# Mutating a nanobody against the divalent cation tolerance protein

How does a binder grip a surface that is both charged and greasy? This site on the divalent cation tolerance protein mixes acidic side chains, aromatic rings and exposed loop backbone. Covering the rings is generally favorable, but any polar group buried along with them gives up water and needs a new partner. The structures and outcomes here are computed from a structural model, so they are plausible but unverified.

The target sequence is: MEQICLVTTVVDARSVADVLAASAVAGRLAAAARVSGPVDSTYWWDGRVETAQEWSVQFKTAPDRLAALVDHVRVAHPYDVPEILVATVGSGNPDYHSWVFDQTRH

The starting nanobody is: QLQLVESGGGLVQAGGSMRLSCAASGTISNYVIGWHRQAPGKQRELVAKIGISKTDYDDSVKGRFTISRDNTKNTVYLQMNSLKVEDTAVYYCAAANPLSSEYAYWGQGTQVTVSS

Here is the predicted structure of the unmutated complex.
Amino acid sequence: MEQICLVTTVVDARSVADVLAASAVAGRLAAAARVSGPVDSTYWWDGRVETAQEWSVQFKTAPDRLAALVDHVRVAHPYDVPEILVATVGSGNPDYHSWVFDQTRH
Amino acid sequence: QLQLVESGGGLVQAGGSMRLSCAASGTISNYVIGWHRQAPGKQRELVAKIGISKTDYDDSVKGRFTISRDNTKNTVYLQMNSLKVEDTAVYYCAAANPLSSEYAYWGQGTQVTVSS
């Protein structure tokens, strides 16, 4: 079974999340993108616990598209230091893994 | 609470240059600092920002304005060259968390007037 990659980011505006999702899929950088939210984020910054309302975007892609997807998200992201995290998925529904590869061909 | 104080504004002829300063009450190396401007009757707009990893400019000022930071003086500068009458506005310095896109701290503003 071919491994696929999950890429996750967050933004503080729903419209930005939608643009990231649409542009990555339209460009064949991801097979699918899921927008979730709003979510409440809690994190340390500048010696304080901060809270924020954000929207999460999860992308599914093939390993050979991963670098291009991450770069696309990084460049388009409105934050100076955006959360962009990658996880590898080694098992699951093999038909879905194949579909992810098929949708991310140049 | 970070306090920001702008200075360097005034009257200048079109085609001239001016340098704005934004002095911070504390360390700014972990902030995004943005210069914003507001002309009478118009919405406030971001002109330039400098963060930890990114520097960005509004298209209307690219090539004419330069933002820079001196972390040892806790100061951010806006060098404005080739000024146009349309650049007339109150200029505000603001600071944001680099993990967000909203500016939390604002200065009082400094007036820049470009005469023809």
């Amino acid at each position: 079974m071919e491994q696929i990659c999950l890429v996750t980011t967050v933004v503080d505006a729903r419209s930005v999340a939608d643009v990231l999702a649409a542009s990555a899929v339209a460009g064949r950088l991801a097979a699918a993108a899921r927008v979730s939210g709003p979510v409440d984020s809690t994190y340390w910054w500048d010696g304080r616990v901060e809270t924020a309302q954000e929207w999460s975007v999860q992308f599914k892609t093939a390993p050979d598209r991963l670098a291009a997807l991450v770069d696309h998200v990084r460049v388009a992201h409105p934050y100076d230091v955006p959360e962009i995290l990658v996880a590898t998925v080694g098992s699951g529904n093999p038909d879905y893994h194949s579909w992810v590869f098929d949708q991310t061909r140049h | 609470q970070l306090q920001l104080v702008e200075s360097g504004g005034g009257l200048v002829q079109a085609g001239g240059s001016m340098r704005l300063s934004c002095a911070a009450s504390g360390t700014i190396s972990n902030y995004v600092i943005g210069w914003h401007r507001q002309a009478p009757g118009k919405q406030r707009e971001l002109v330039a920002k400098i963060g930890i990893s990114k520097t960005d400019y509004d298209d209307s000022v690219k090539g004419r304005f330069t933002i820079s930071r001196d972390n040892t003086k806790n100061t951010v500068y806006l060098q404005m060259n080739s000024l146009k009458v349309e650049d007339t506005a109150v200029y505000y310095c603001a600071a944001a968390n680099p993990l967000s896109s909203e500016y939390a701290y604002w200065g009082q503003g400094t007036q820049v007037t470009v005469s023809s």

Residues are numbered sequentially along each chain, without an antibody scheme. At the start, the binder's CDR1 loop meets target W45 and D46, CDR2 lies along the loop around target D80, and CDR3 spans target D12, Y43, W45 and Y79 through V81. Each mutant is made from the running best and compared with it, and mutated positions always belong to the binder.

1. What happens with G to E at position 51 in CDR2 and E to R at position 102 in CDR3? Predicted affinity is far lower, so the starting design stays. The glycine grazes target D80 and the original glutamate grazes target D12, but the mutant cannot be placed reliably. An acid beside D80 may bring crowding and repulsion, though neither mutation is tested alone.

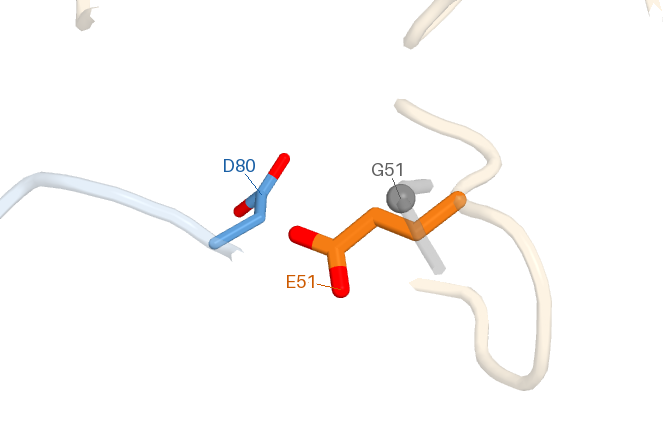
G to E at position 51 is shown near target D80, with the old side chain gray, the new one orange and target residues blue. These views use one predicted model apiece and draw its polar contacts as dashes; a bond that most other predictions lack is treated as absent in the text.

2. Suppose CDR1 takes N to L at position 30 and Y to F at position 31? Predicted affinity is about the same, and the running best stands. Both original side chains hydrogen-bond to target D46. Those bonds disappear, while phenylalanine keeps a ring against target W45 and leucine just reaches it. The bonds may be worth little, since water can satisfy an exposed aspartate.

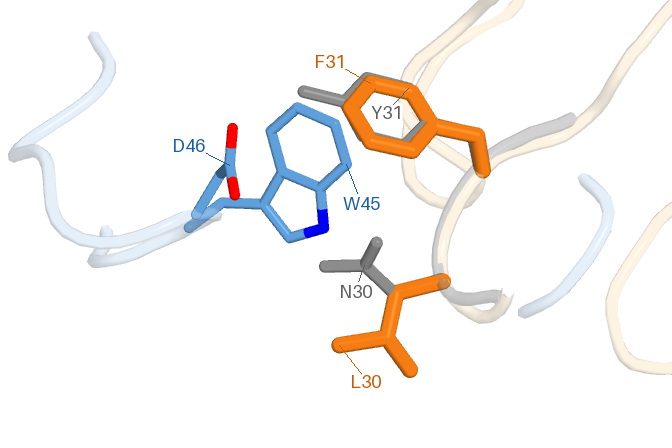
N to L at position 30 and Y to F at position 31 appear with target W45 and D46.

3. What about V to L at position 32, S to L at position 53 and P to A at position 98, one in each CDR? This mutant is a much poorer predicted binder and is dropped. All three original residues contact target D80, and the proline also rests on target W45. No dependable pose emerges, so we can only suspect that the close fit around D80 is disturbed.

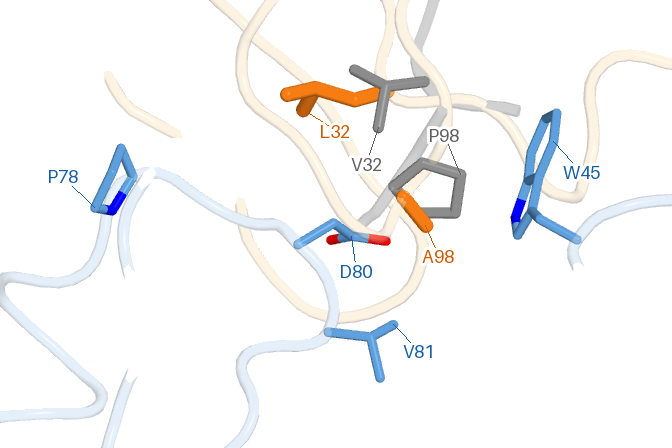
V to L at position 32 and P to A at position 98 appear with target W45, D80 and V81.

4. How does the binder fare with K to S at position 54, P to L at position 98 and E to H at position 102? The set is predicted to diminish binding sharply and is discarded. The mutant's pose is uncertain, leaving the new CDR3 contacts unknown. In CDR2, the original lysine hydrogen-bonds to the backbone of target R74, H77 and Y79. Serine is probably too short to replace it, although the mutations cannot be separated.

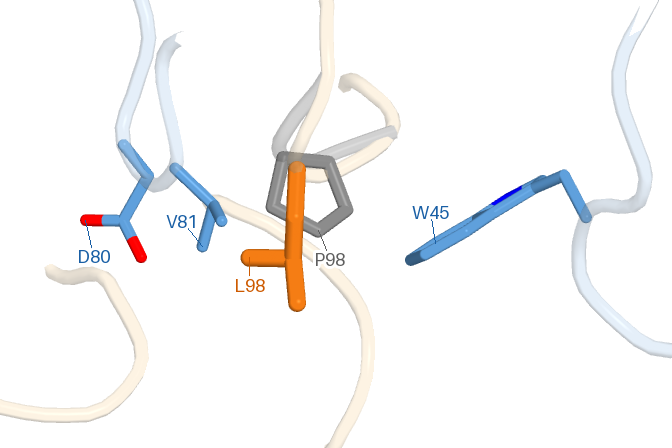
P to L at position 98 is drawn with target W45, D80 and V81.

5. What follows from Y to W at position 31, S to V at position 53 and L to H at position 99? Predicted affinity is higher, and this becomes the running best. Tryptophan stays against target W45, though binder positions 30 and 31 lose their bonds to target D46. Valine keeps a backbone bond to target D80 but lacks serine's second bond. Leucine lies against target Y43 and V81, whereas histidine both touches V81 and hydrogen-bonds to its backbone. That bond or tryptophan's broader ring could explain the gain.

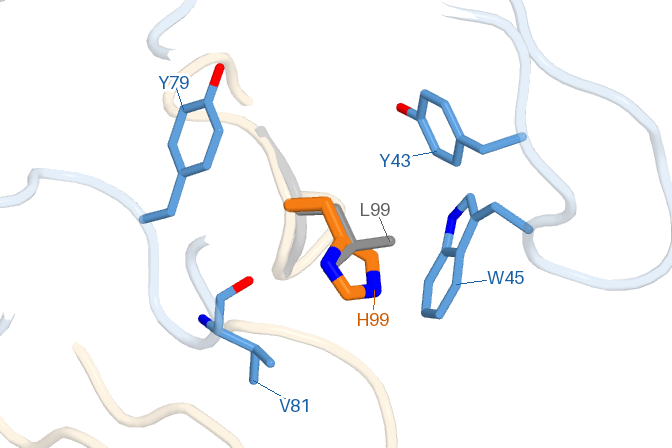
L to H at position 99 appears among target Y43, W45, Y79 and V81.

6. And W to N at position 31, with K to W at position 49 in CDR2? The pair is expected to hurt and is left behind. Asparagine still touches target W45 and adds a hydrogen bond to it, but offers less surface. Position 49 trades a bond to the backbone of target P78 for packing against target D80, and binder P98 shifts from target W45 toward V81. Thinner coverage of W45 or the lost lysine bond may be responsible.

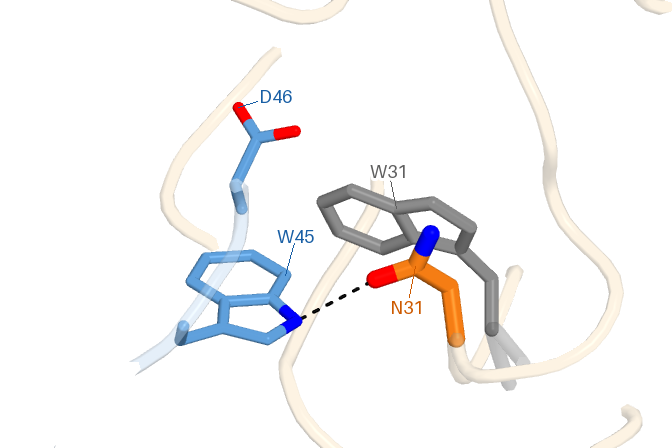
W to N at position 31 is shown beside target W45 and D46.

7. Where do I to V at position 52 and P to L at position 98 lead? Predicted binding is essentially unchanged, so neither is adopted. Position 52 keeps its backbone bond to target D80. Leucine retains proline's packing and its backbone bonds to target D80 and V81, and also leans on V81. Main-chain bonding seems to matter more here than the exact side chain, which suggests that this leucine alone does not explain the fourth mutant.

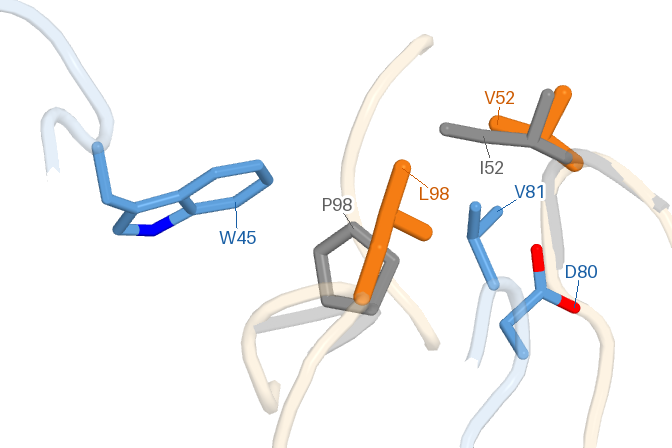
I to V at position 52 and P to L at position 98 appear with target W45, D80 and V81.

8. What would you expect from E to K at position 102 and A to E at position 104, both in CDR3? Together they are predicted to boost binding, and both are carried forward. Where glutamate only brushes target D12, lysine forms a salt bridge and bonds to its backbone. Position 104 goes from no lasting contact to an acid near target E50, which looks unfavorable. The charge reversal at 102 is therefore the likelier contributor, though it is not isolated.

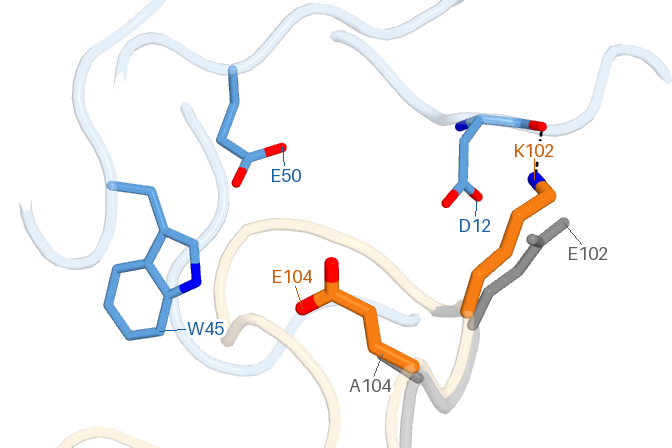
E to K at position 102 and A to E at position 104 appear with target D12, W45 and E50.

9. How about N to T at position 97 and Y to K at position 105? Predicted affinity is lower, and the running best holds. Threonine keeps asparagine's contact with target W45 but loses its hydrogen bond to target Y43. Lysine puts a positive charge near target R48, which tyrosine merely skims. Either cost could outweigh small gains elsewhere, such as a bond from binder S100 to target D12.

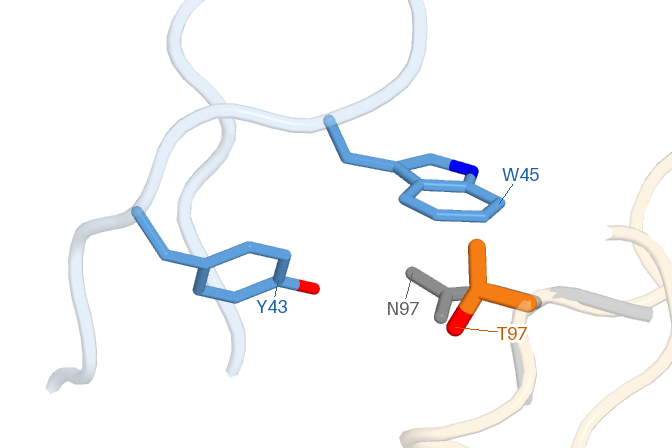
N to T at position 97 is drawn with target Y43 and W45.

10. What do P to Q at position 98 and S to T at position 100 do? They are expected to reduce affinity and are not kept. Glutamine preserves proline's contacts, adding a bond to target D80 and packing against target V81. Threonine turns a faint contact with target D12 into a hydrogen bond. These contacts do not explain the loss, though new hydrogen bonds need not repay the cost of displacing water.

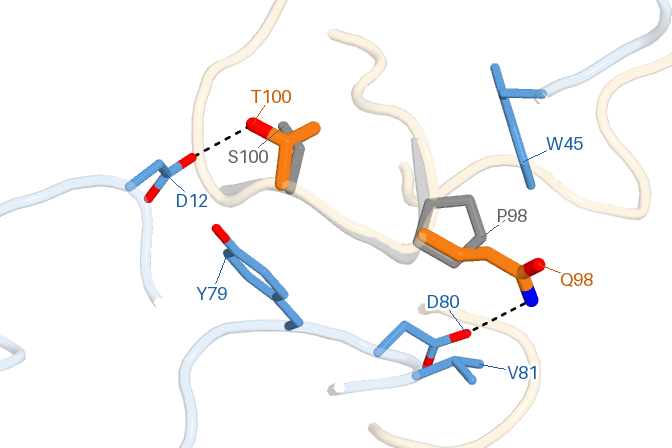
P to Q at position 98 and S to T at position 100 appear with target D12, W45, D80 and V81.

11. What if we combine V to T at position 53, H to L at position 99 and E to P at position 104? The result is a poorer predicted binder and is set aside. Threonine adds bonds to target D80, and proline removes the acid near target E50. However, leucine gives up histidine's bond to the target V81 backbone and its contact with target W45, while binder K102 loses its salt bridge to target D12. The losses plausibly dominate.

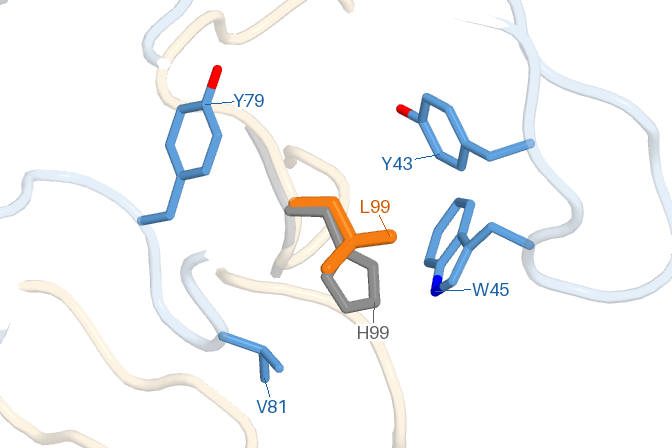
H to L at position 99 is shown with target Y43, W45, Y79 and V81.

12. How does CDR3 respond to N to D at position 97 and S to M at position 101? Predicted affinity falls, so neither stays. Aspartate loses the bond to target Y43, and methionine keeps serine's packing against target Y79 but not its bonds to target D12. Nearby, binder H99 loses its bond to target V81, while binder S100 gains one to target Y43 and binder K102 pairs with target E50. Apparently the new contacts do not compensate.

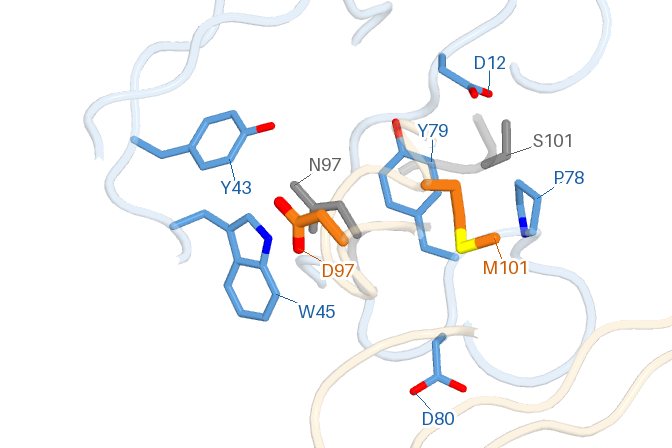
N to D at position 97 and S to M at position 101 appear with target D12, Y43, W45 and Y79.

13. What comes of W to K at position 31, P to L at position 98 and K to H at position 102? The trio is predicted to diminish binding and is dropped. Lysine 31 still touches target W45 and gains a salt bridge to target D46, but position 98 leaves W45, and histidine gives up the salt bridge to target D12. Binder N97 also loses its bond to target Y43. One new charge pair seems insufficient to offset all this.

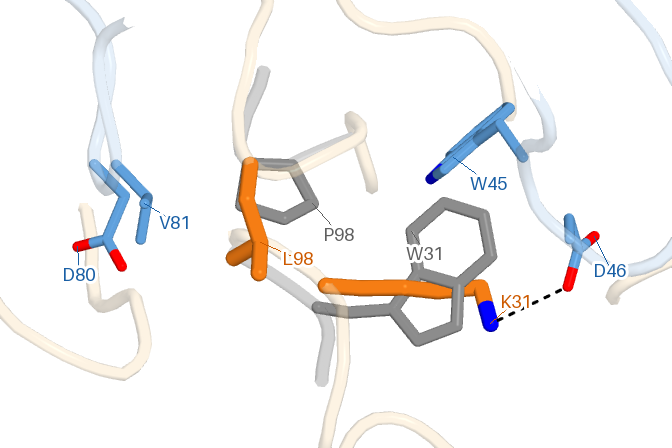
W to K at position 31 and P to L at position 98 appear with target W45, D46, D80 and V81.

14. And A to G at position 96, with Y to W at position 103? These CDR3 mutations are expected to enhance affinity, and the mutant becomes the running best. Neither position holds the target firmly before or after, although glycine grazes target W45. Elsewhere, binder E104 gains a hydrogen bond to W45 and a salt bridge to target R48, while binder H99 leaves target Y43 and binder K102 loses its bond to the target D12 backbone. The benefit may be indirect, through a reshaped loop.

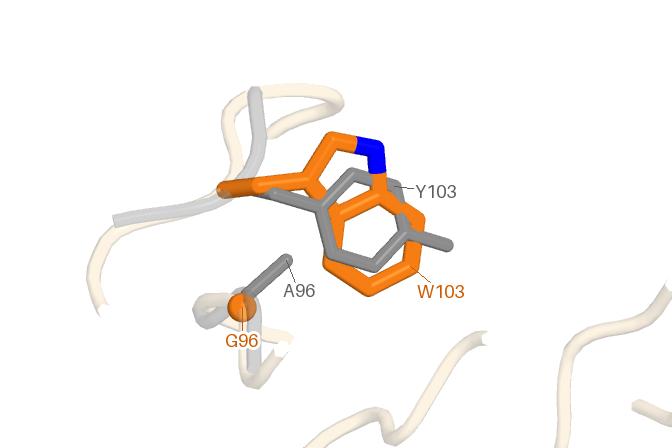
A to G at position 96 and Y to W at position 103 are shown, with no target residue close enough to draw.

15. What happens with H to L at position 99 and S to R at position 100? This is expected to hurt, and the running best remains. Arginine reaches much further than serine, bonding to target Y43, lying against target Y43 and Y79, and pairing with target E54. Yet leucine's side chain cannot bond to the target V81 backbone, binder N97 loses its bond to Y43, and binder K102 loses its salt bridge to target D12. Arginine may be gaining at its neighbors' expense.

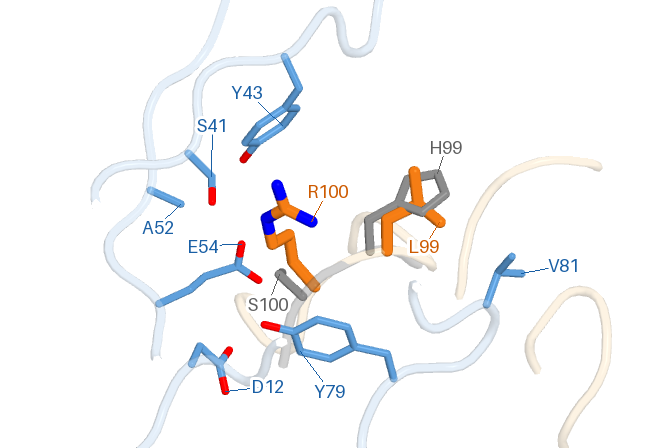
H to L at position 99 and S to R at position 100 appear with target Y43, E54, Y79 and V81.

16. Suppose we make W to Y at position 31, T to I at position 55 and H to L at position 99? Predicted affinity is lower, so none is retained. Binder Y31 and N30 regain their bonds to target D46, and position 55 has no lasting contact either way. Leucine exchanges the bond to target V81 for packing against target Y43. Binder K102 loses its salt bridge to target D12, and binder E104 its bond to target W45. Bonding to D46 again seems worth little.

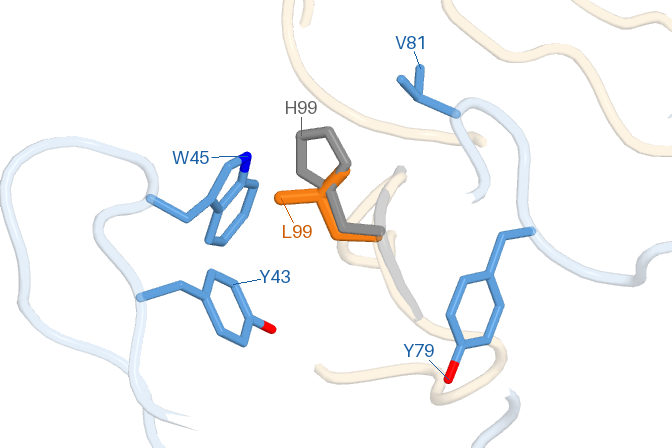
H to L at position 99 is drawn among target Y43, W45, Y79 and V81.

17. What about G to E at position 51, N to F at position 97 and H to S at position 99? The mutant is a far poorer predicted binder and is discarded. It has no trustworthy pose, so we must reason from the old contacts. Phenylalanine cannot make asparagine's bond to target Y43, serine may fall short of target V81, and glutamate would again sit beside target D80. Any of these could contribute.

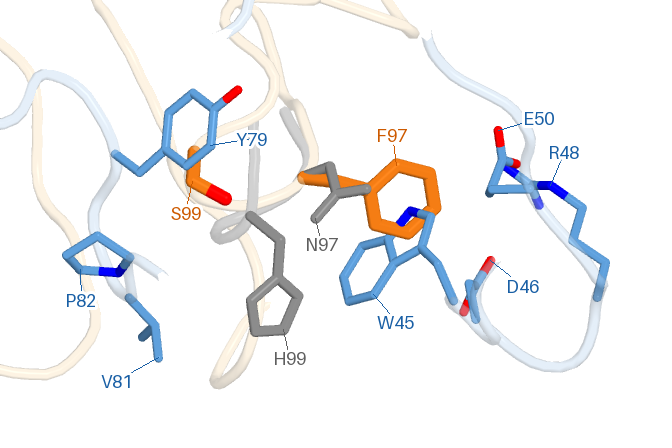
N to F at position 97 and H to S at position 99 are laid onto the earlier design's pose, near target W45, R48, Y79 and V81.

The best design overall is the fourteenth mutant, with far higher predicted affinity than the start and a confidently modelled interface. Its new residues are W31, V53, G96, H99, K102, W103 and E104.

Its sequence is: QLQLVESGGGLVQAGGSMRLSCAASGTISNWVIGWHRQAPGKQRELVAKIGIVKTDYDDSVKGRFTISRDNTKNTVYLQMNSLKVEDTAVYYCAAGNPHSSKWEYWGQGTQVTVSS

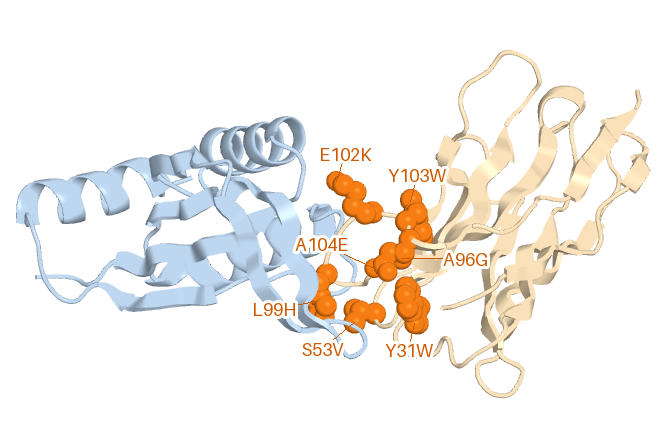
The whole final complex shows the target in pale blue and the binder in pale orange, with side chains that differ from the start as orange spheres.

So what does this target want from a binder? Around target D80 and V81, the predictions favor backbone hydrogen bonds from binder positions 52 to 54 and 98, with binder K49, K54 and H99 offering side-chain bonds to the target's backbone. At target W45 they favor an aromatic ring at binder position 31, alongside binder N97, which also bonds to target Y43. At target D12 they favor a small hydroxyl side chain at binder position 101 and a lysine at 102. An acid at binder position 104 pairs with target R48 once binder G96 and W103 are present.

The predictions disfavor mutants that put an acid at position 51, shorten the lysine at 54, replace N97 or H99, or add contacts while disturbing established ones. Because every mutant carries several mutations, each preference at a single position remains an inference.